Client: The target is an archaeal GON domain-containing protein: MKGFSENLIAPCGMNCGICLGFFGYTMSGKKRKSRCIGCNPSGKSCAHLKKFCKKLLKNEIEYCYECSDFPCKQLQKLDSSYRKRYDMSMIENLEYIRDNGMEKFLKNQEEKYKCPKCLGILCVHNGRCYNCNP

The starting binder is a nanobody: EVQLVESGGGVVQPGGSLRLSCAASGFTYSTFQEYWYRQAAGIERELIASIFRNGDIDYADSVKGRFTISRDNSENTMYLQMNSLRAEDTGLYYCVKLIRPRGSTTGPYEVWGQGTLVTVSS

The two are predicted to dock like this:
């Protein structure tokens, strides 16, 4: 059975398993020297919110839905950008996890980003399946 | 099934202009991002122009100021206006759309056209 592991889900609600960086590319399209391995919730590598949120840097929360200010202004800016450009909402992901649990969320993500042609995973940034169309 | 067909390619002298069209057919779908790529012989495909879902537009530096991407929602057609063409613009031009079929819950995925040939030669 193929799927996403919990450690691919960033504190901000991003599924790093559908990100260009996880497939080995930068946002500009250059091949990375090493693939991104995701933003572990317990790690210090969440690129989207790390520079703005002391609670995440100090490991006081693991996911942004745990914060009393959820959804904060910085998360709203990130979420608005992704909804507008990529039809994906971090806030909706976090609410789904909070209300339904991580296991159900991961299964839902697997179905949502399944390639229509093969067993590969669609990239959220460009809709490409790097298994059948690298 | 959605199919994309490019048209408008041809032979043109340096400094000339061409307008490429990308028509879509097939069942009802939502369109998210739309792109033009090009590929010269022996070279990797180059992304040259993008329209994002929110209407934002990006161009590669190699075409910025010379090429204009646009769409006509009433005809479900995307265009690439190419001005001040150069020999290095010669290549096969592809349109690409990220789509989601009506009723689908999947994320959008890319569909490619077969390409239209542009030759810039004196």
């Amino acid at each position: 059975m193929k799927g996403f592991s919990e450690n691919l889900i960033a504190p901000c609600g991003m599924n790093c398993g559908i990100c260009l960086g996880f497939f080995g590319y930068t946002m500009s399209g250059k091949k990375r020297k090493s693939r991104c391995i995701g933003c572990n919730p317990s790690g210090k590598s969440c690129a989207h919110l790390k520079k703005f949120c002391k609670k995440l840097l100090k490991n006081e929360i693991e996911y942004c839905y745990e914060c009393s200010d959820f959804p904060c202004k910085q998360l709203q800016k990130l979420d608005s950008s992704y909804r507008k450009r990529y039809d994906m909402s971090m806030i909706e992901n976090l609410e789904y996890i909070r209300d339904n649990g991580m296991e159900k969320f991961l299964k839902n993500q697997e179905e949502k980003y399944k390639c229509p042609k093969c067993l590969g995973i669609l990239c959220v940034h460009n809709g490409r399946c790097y298994n059948c169309n690298p | 099934e959605v199919q994309l067909v490019e048209s408008g390619g041809g032979v043109v002298q340096p400094g000339g202009s061409l307008r490429l069209s990308c028509a879509a057919s097939g069942f009802t779908y939502s369109t998210f991002q739309e792109y033009w790529y090009r590929q010269a012989a022996g070279i990797e495909r180059e992304l040259i122009a993008s329209i994002f879902r929110n209407g934002d537009i990006d161009y590669a530096d190699s075409v910025k100021g010379r090429f204009t991407i646009s769409r006509d929602n009433s005809e479900n057609t995307m265009y690439l206006q190419m001005n001040s063409l150069r020999a290095e613009d010669t290549g096969l031009y592809y349109c690409v759309k990220l789509i989601r079929p009506r009723g689908s819950t999947t994320g959008p995925y890319e569909v490619w056209g077969q390409g239209t040939l542009v030759t810039v030669s004196s």

Where do they meet?

Consultant: Mainly at the target's Lys84, Arg85 and Asp87, around a helix end, and along its loop from Leu122 to Arg128. Numbering runs sequentially along each chain, without an antibody scheme. All structures and binding changes here are computed, not measured.

Client: Take proline in place of the binder's Glu110. This CDR3 glutamate forms a salt bridge with target Arg128 and hydrogen bonds with Asn133 and the Gly127 backbone. Which binds more tightly, variant or start?

Consultant: The start, by a wide predicted margin. The variant has no reliable placement. Proline lacks both the charge and the backbone NH, so it probably undoes several links at once.

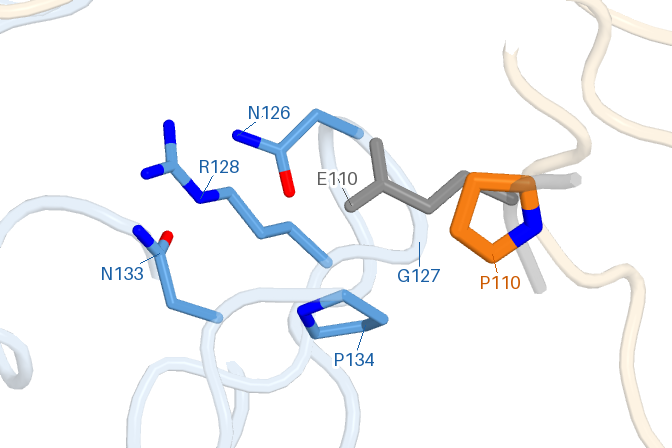
Proline in place of Glu110 near target Gly127, Arg128 and Asn133, with the old side chain gray, the new orange and target residues blue. Dashes in these pictures mark polar contacts in a single prediction; some don't hold up in repeat predictions, and the text doesn't count them.

Client: Gly107 in CDR3 shares a backbone hydrogen bond with target Lys112. Where does glutamate in its place stand against the incumbent?

Consultant: Far behind, in the prediction, and its binding geometry is uncertain. A side chain here may be hard to fit while keeping that backbone bond.

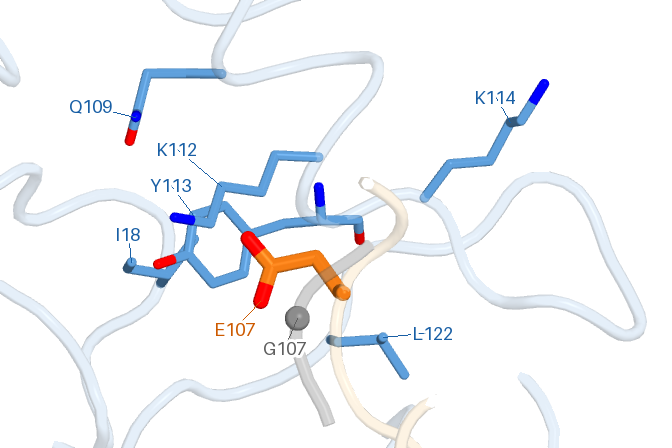
Glutamate in place of Gly107, laid onto the incumbent's pose near target Lys112, Tyr113 and Lys114.

Client: Leu98 in CDR3 rests against target Asn126 and Gly127. What happens to affinity with tyrosine in its place?

Consultant: Predicted affinity falls sharply, and no dependable pose emerges. The ring is probably too bulky so close to the target's loop.

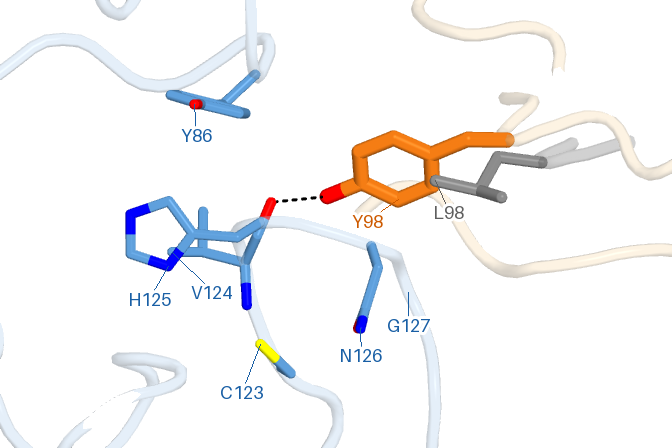
Tyrosine in place of Leu98, near target His125, Asn126 and Gly127.

Client: Consider leucine in place of Asp56, a CDR2 salt-bridge partner of target Arg85, plus aspartate in place of Gly107, the partner of target Lys112. Does that help or hurt?

Consultant: Neither, as modelled, so the incumbent stays. The binder sits differently: Leu56 grazes target Arg128, while Asp107 forms a salt bridge with target Lys114 near the like-charged Glu111. The new arrangement may offset the lost contacts, so it doesn't show that the original pose tolerates either mutation.

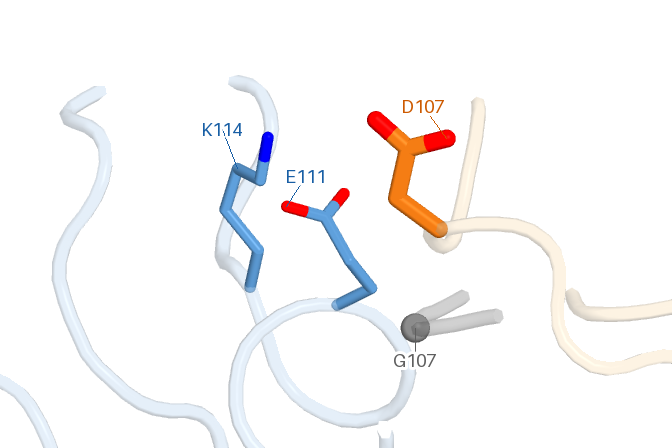
Aspartate in place of Gly107 near target Glu111 and Lys114, with the old binder laid onto the new pose.

Client: Now aspartate in place of Phe52, which lies against target Arg85 from CDR2, and threonine in place of Glu110, the partner of target Arg128. Will this variant bind worse?

Consultant: Yes, it is predicted to, with no trustworthy pose. Losing either the aromatic contact or the salt bridge could be responsible.

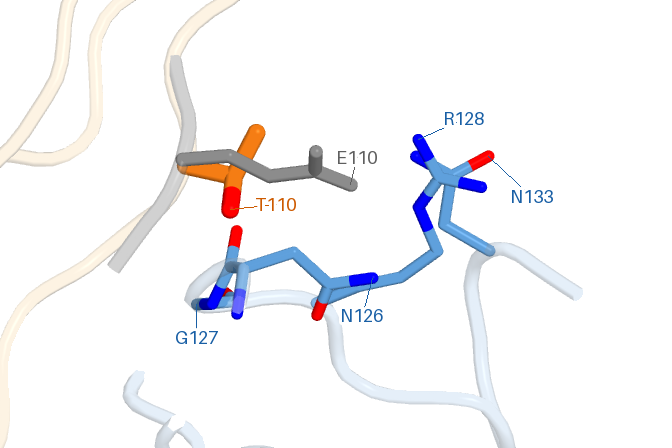
Threonine in place of Glu110, laid onto the incumbent's pose near target Gly127, Arg128 and Asn133.

Client: Gln33 in CDR1 hydrogen-bonds to the backbone of target Arg85, and binder Asp56 pairs with that arginine's charge. Is glutamate in place of Gln33, with glycine in place of Asp56, a downgrade?

Consultant: Yes, a large predicted downgrade. The new contacts are unclear. Both mutations may loosen the hold on Arg85, but their shares can't be separated.

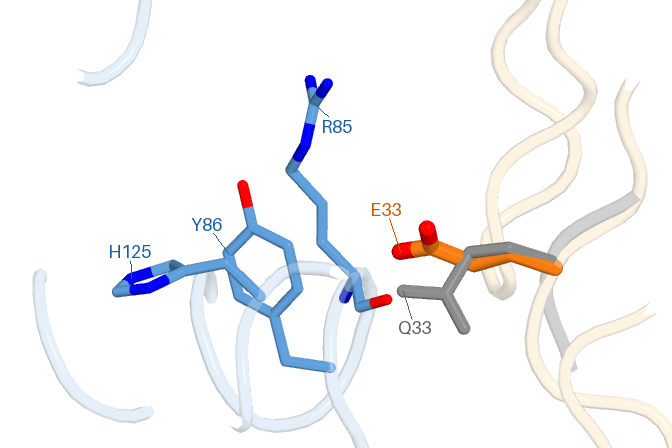
Glutamate in place of Gln33, laid onto the incumbent's pose near target Arg85, Tyr86 and His125.

Client: Return to binder Leu98, beside target Asn126 and Gly127. With valine in its place, which binds more tightly, variant or incumbent?

Consultant: The variant, by a large computed margin, and it becomes the incumbent. Val98 still meets Asn126. Elsewhere, framework Arg45 gains a hydrogen bond to target Asn133, and binder Arg53 loses its salt bridge to target Asp87. A compact hydrophobic side chain may let the binder settle better against the loop.

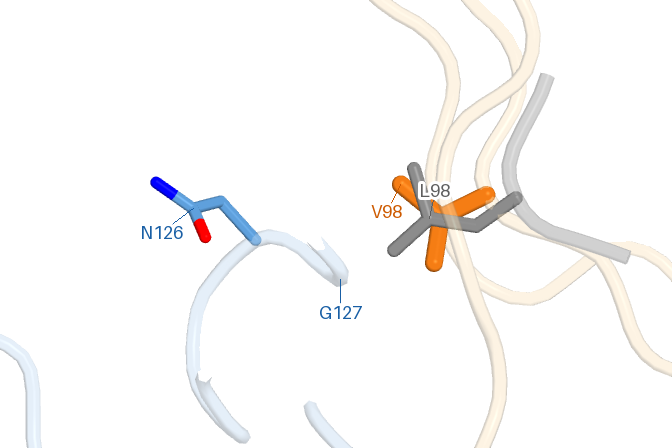
Valine in place of Leu98, beside target Asn126 and Gly127.

Client: Next are asparagine in place of Val98, which touches target Asn126, and leucine in place of Tyr109, a CDR3 contact for target Pro116 and Leu122. Where does that stand?

Consultant: Far behind the incumbent in predicted binding. Both new residues keep the same partners, so the contacts don't explain it. Added polarity at 98 or the missing ring at 109 might matter.

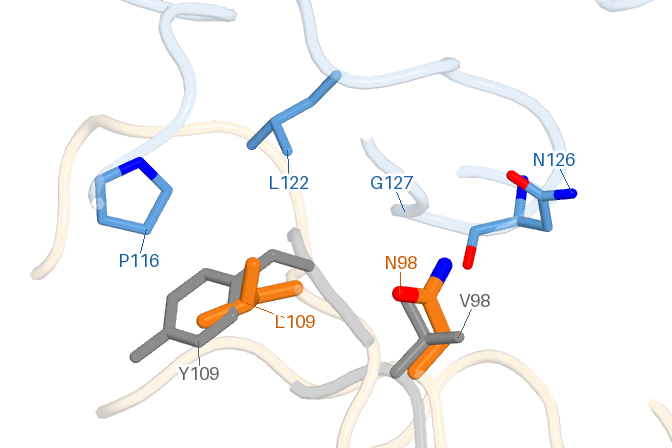
Asparagine in place of Val98 and leucine in place of Tyr109, with target Pro116, Leu122 and Asn126.

Client: In CDR3, Thr106 brushes target Lys112 and Pro108 leans on target Asp87. What happens to affinity with leucine in place of Thr106 and serine in place of Pro108?

Consultant: Predicted affinity rises, and both mutations carry forward. Leu106 lies against Lys112, while Ser108 only skims target Tyr86, Asp87, Leu122 and Gly127. Leucine may cover the lysine's hydrocarbon stem, or serine may relax the binder's loop, but neither can take sole credit.

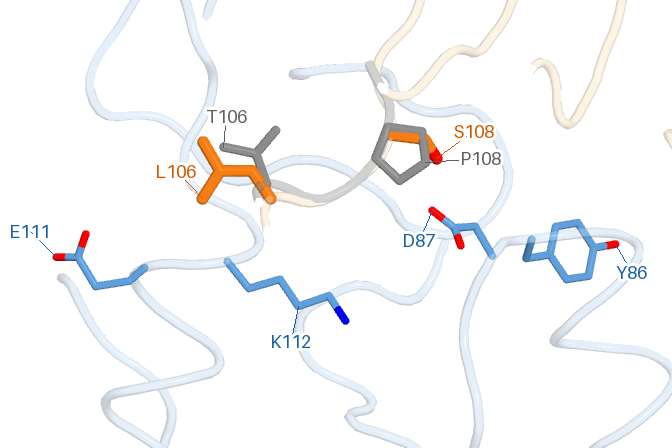
Leucine in place of Thr106 and serine in place of Pro108, near target Tyr86, Asp87 and Lys112.

Client: Asn54 in CDR2 contacts target Lys84. Does aspartate in its place help or hurt?

Consultant: It helps predicted binding and joins the incumbent. Asp54 keeps that contact and also meets target Arg85, forming a salt bridge, while binder Arg53 comes to rest on Lys84. A negative charge of nearly unchanged size likely suits this basic patch.

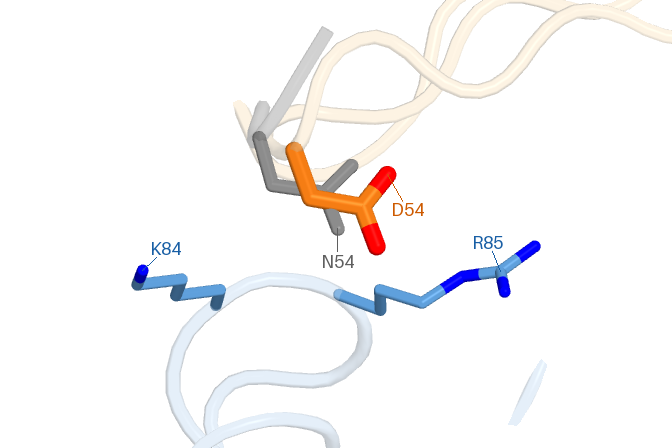
Aspartate in place of Asn54, beside target Lys84 and Arg85.

Client: Take phenylalanine in place of Tyr109, now against target Leu122, with proline in place of Glu110, still bonded to target Gly127, Arg128 and Asn133. Will that bind worse?

Consultant: Yes, far worse by prediction, without a credible pose. Proline alone does similar damage in the starting design, so this says little about phenylalanine.

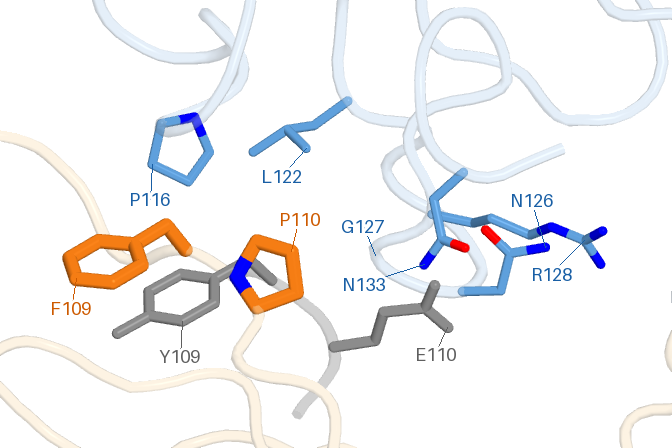
Phenylalanine in place of Tyr109 and proline in place of Glu110, near target Leu122, Gly127 and Arg128.

Client: Is alanine in place of Ser108, with its faint contacts around target Asp87, a downgrade?

Consultant: No, the model makes it a lateral move, and serine stays. Alanine lightly touches target Asp87, Leu122 and Gly127, though no longer Tyr86. The hydroxyl seems to add little.

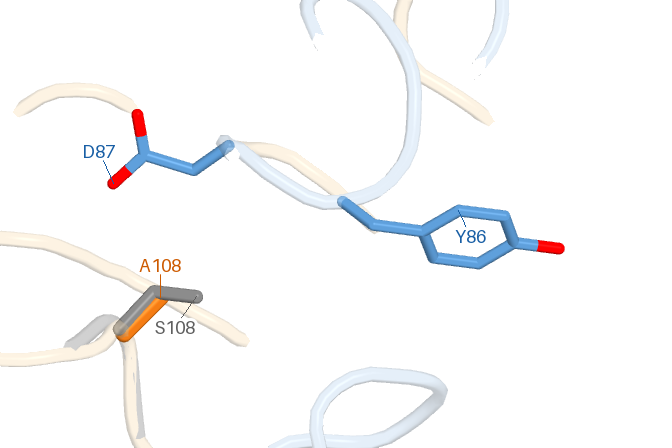
Alanine in place of Ser108, near target Tyr86 and Asp87.

Client: Thr31 in CDR1 has no lasting contact with the target. With isoleucine in its place, which design binds more tightly?

Consultant: Neither; their predicted binding looks equivalent, so threonine remains. Isoleucine makes no consistent contact either, which probably explains the tie.

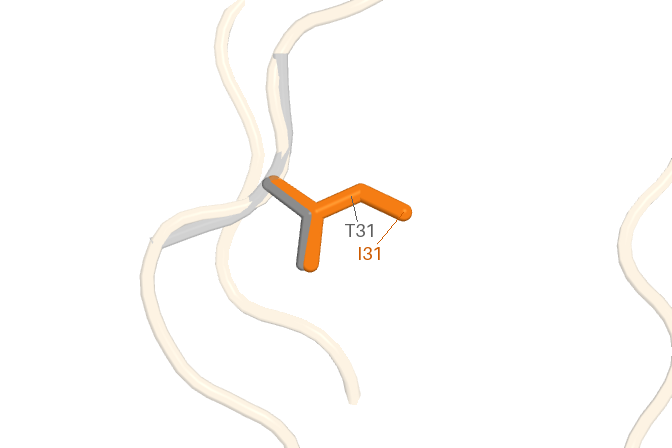
Isoleucine in place of Thr31, with no target residue close enough to draw.

Client: Its neighbour Phe32 sits against target Arg85 and Asp87. Where does leucine in place of Phe32 stand?

Consultant: Behind the incumbent, as computed. Leu32 touches target Tyr86 and Asp87. Binder Arg53 gains hydrogen bonds to the backbone of target Arg83 and Lys84, but binder Asp54 no longer nestles against Arg85. The ring may help organize the contacts around that arginine.

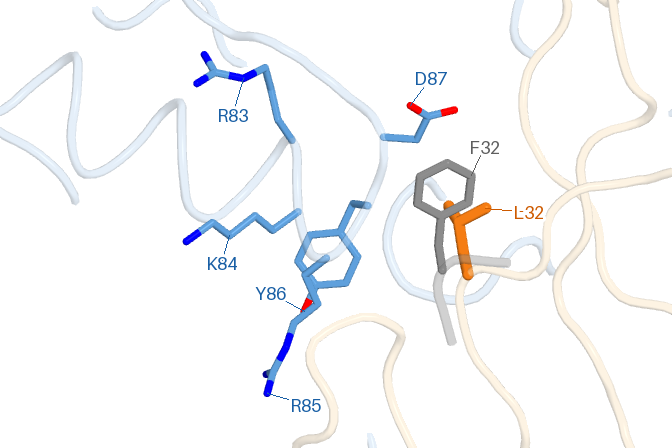
Leucine in place of Phe32, beside target Arg83 through Asp87.

Client: Binder Gln33 now hydrogen-bonds to the backbones of target Arg85 and His125. What happens to affinity with threonine in its place?

Consultant: Expected affinity falls, so glutamine stays. Thr33 keeps the Arg85 bond but loses His125, probably because it is too short to span both.

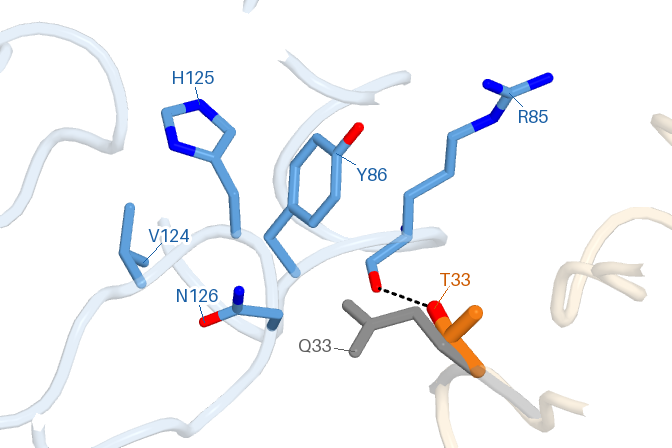
Threonine in place of Gln33, near target Arg85 and His125.

Client: Which design comes out best overall?

Consultant: The one with valine in place of Leu98, leucine in place of Thr106, serine in place of Pro108 and aspartate in place of Asn54. It is predicted to bind far better than the start, with a confidently modelled interface: EVQLVESGGGVVQPGGSLRLSCAASGFTYSTFQEYWYRQAAGIERELIASIFRDGDIDYADSVKGRFTISRDNSENTMYLQMNSLRAEDTGLYYCVKVIRPRGSTLGSYEVWGQGTLVTVSS

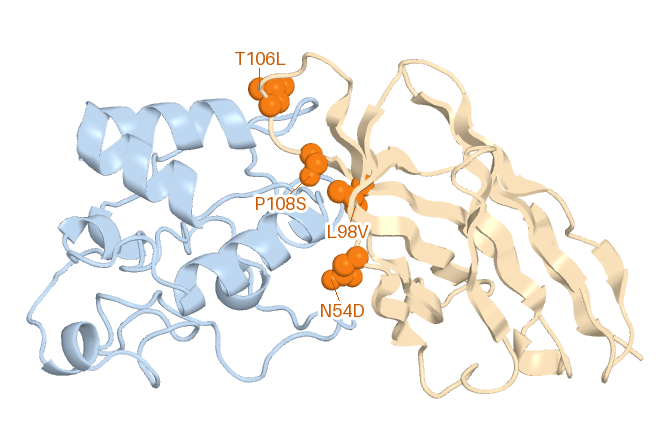
The whole final complex, with the target pale blue, the binder pale orange and side chains that differ from the start as orange spheres.

Client: So what does this target want from a binder?

Consultant: The predictions favor surrounding target Arg85 with acids at binder positions 54 and 56 and aromatic rings at 32 and 52, though only 32 and 54 among these are varied alone. Binder Gln33 has the reach to link that patch to target His125, and binder Arg100 pairs with target Asp87.

Along the target's loop, they favor a small hydrophobic valine at 98, glutamate at 110 for target Gly127 and Arg128, and possibly a ring at 109 against target Leu122. Near target Lys112, they favor glycine at 107, flanked by leucine at 106 together with serine or alanine at 108. Position 31 appears to matter little.

They argue against proline at 110, bulk at 98, glutamate at 107, and smaller side chains at 32 or 33.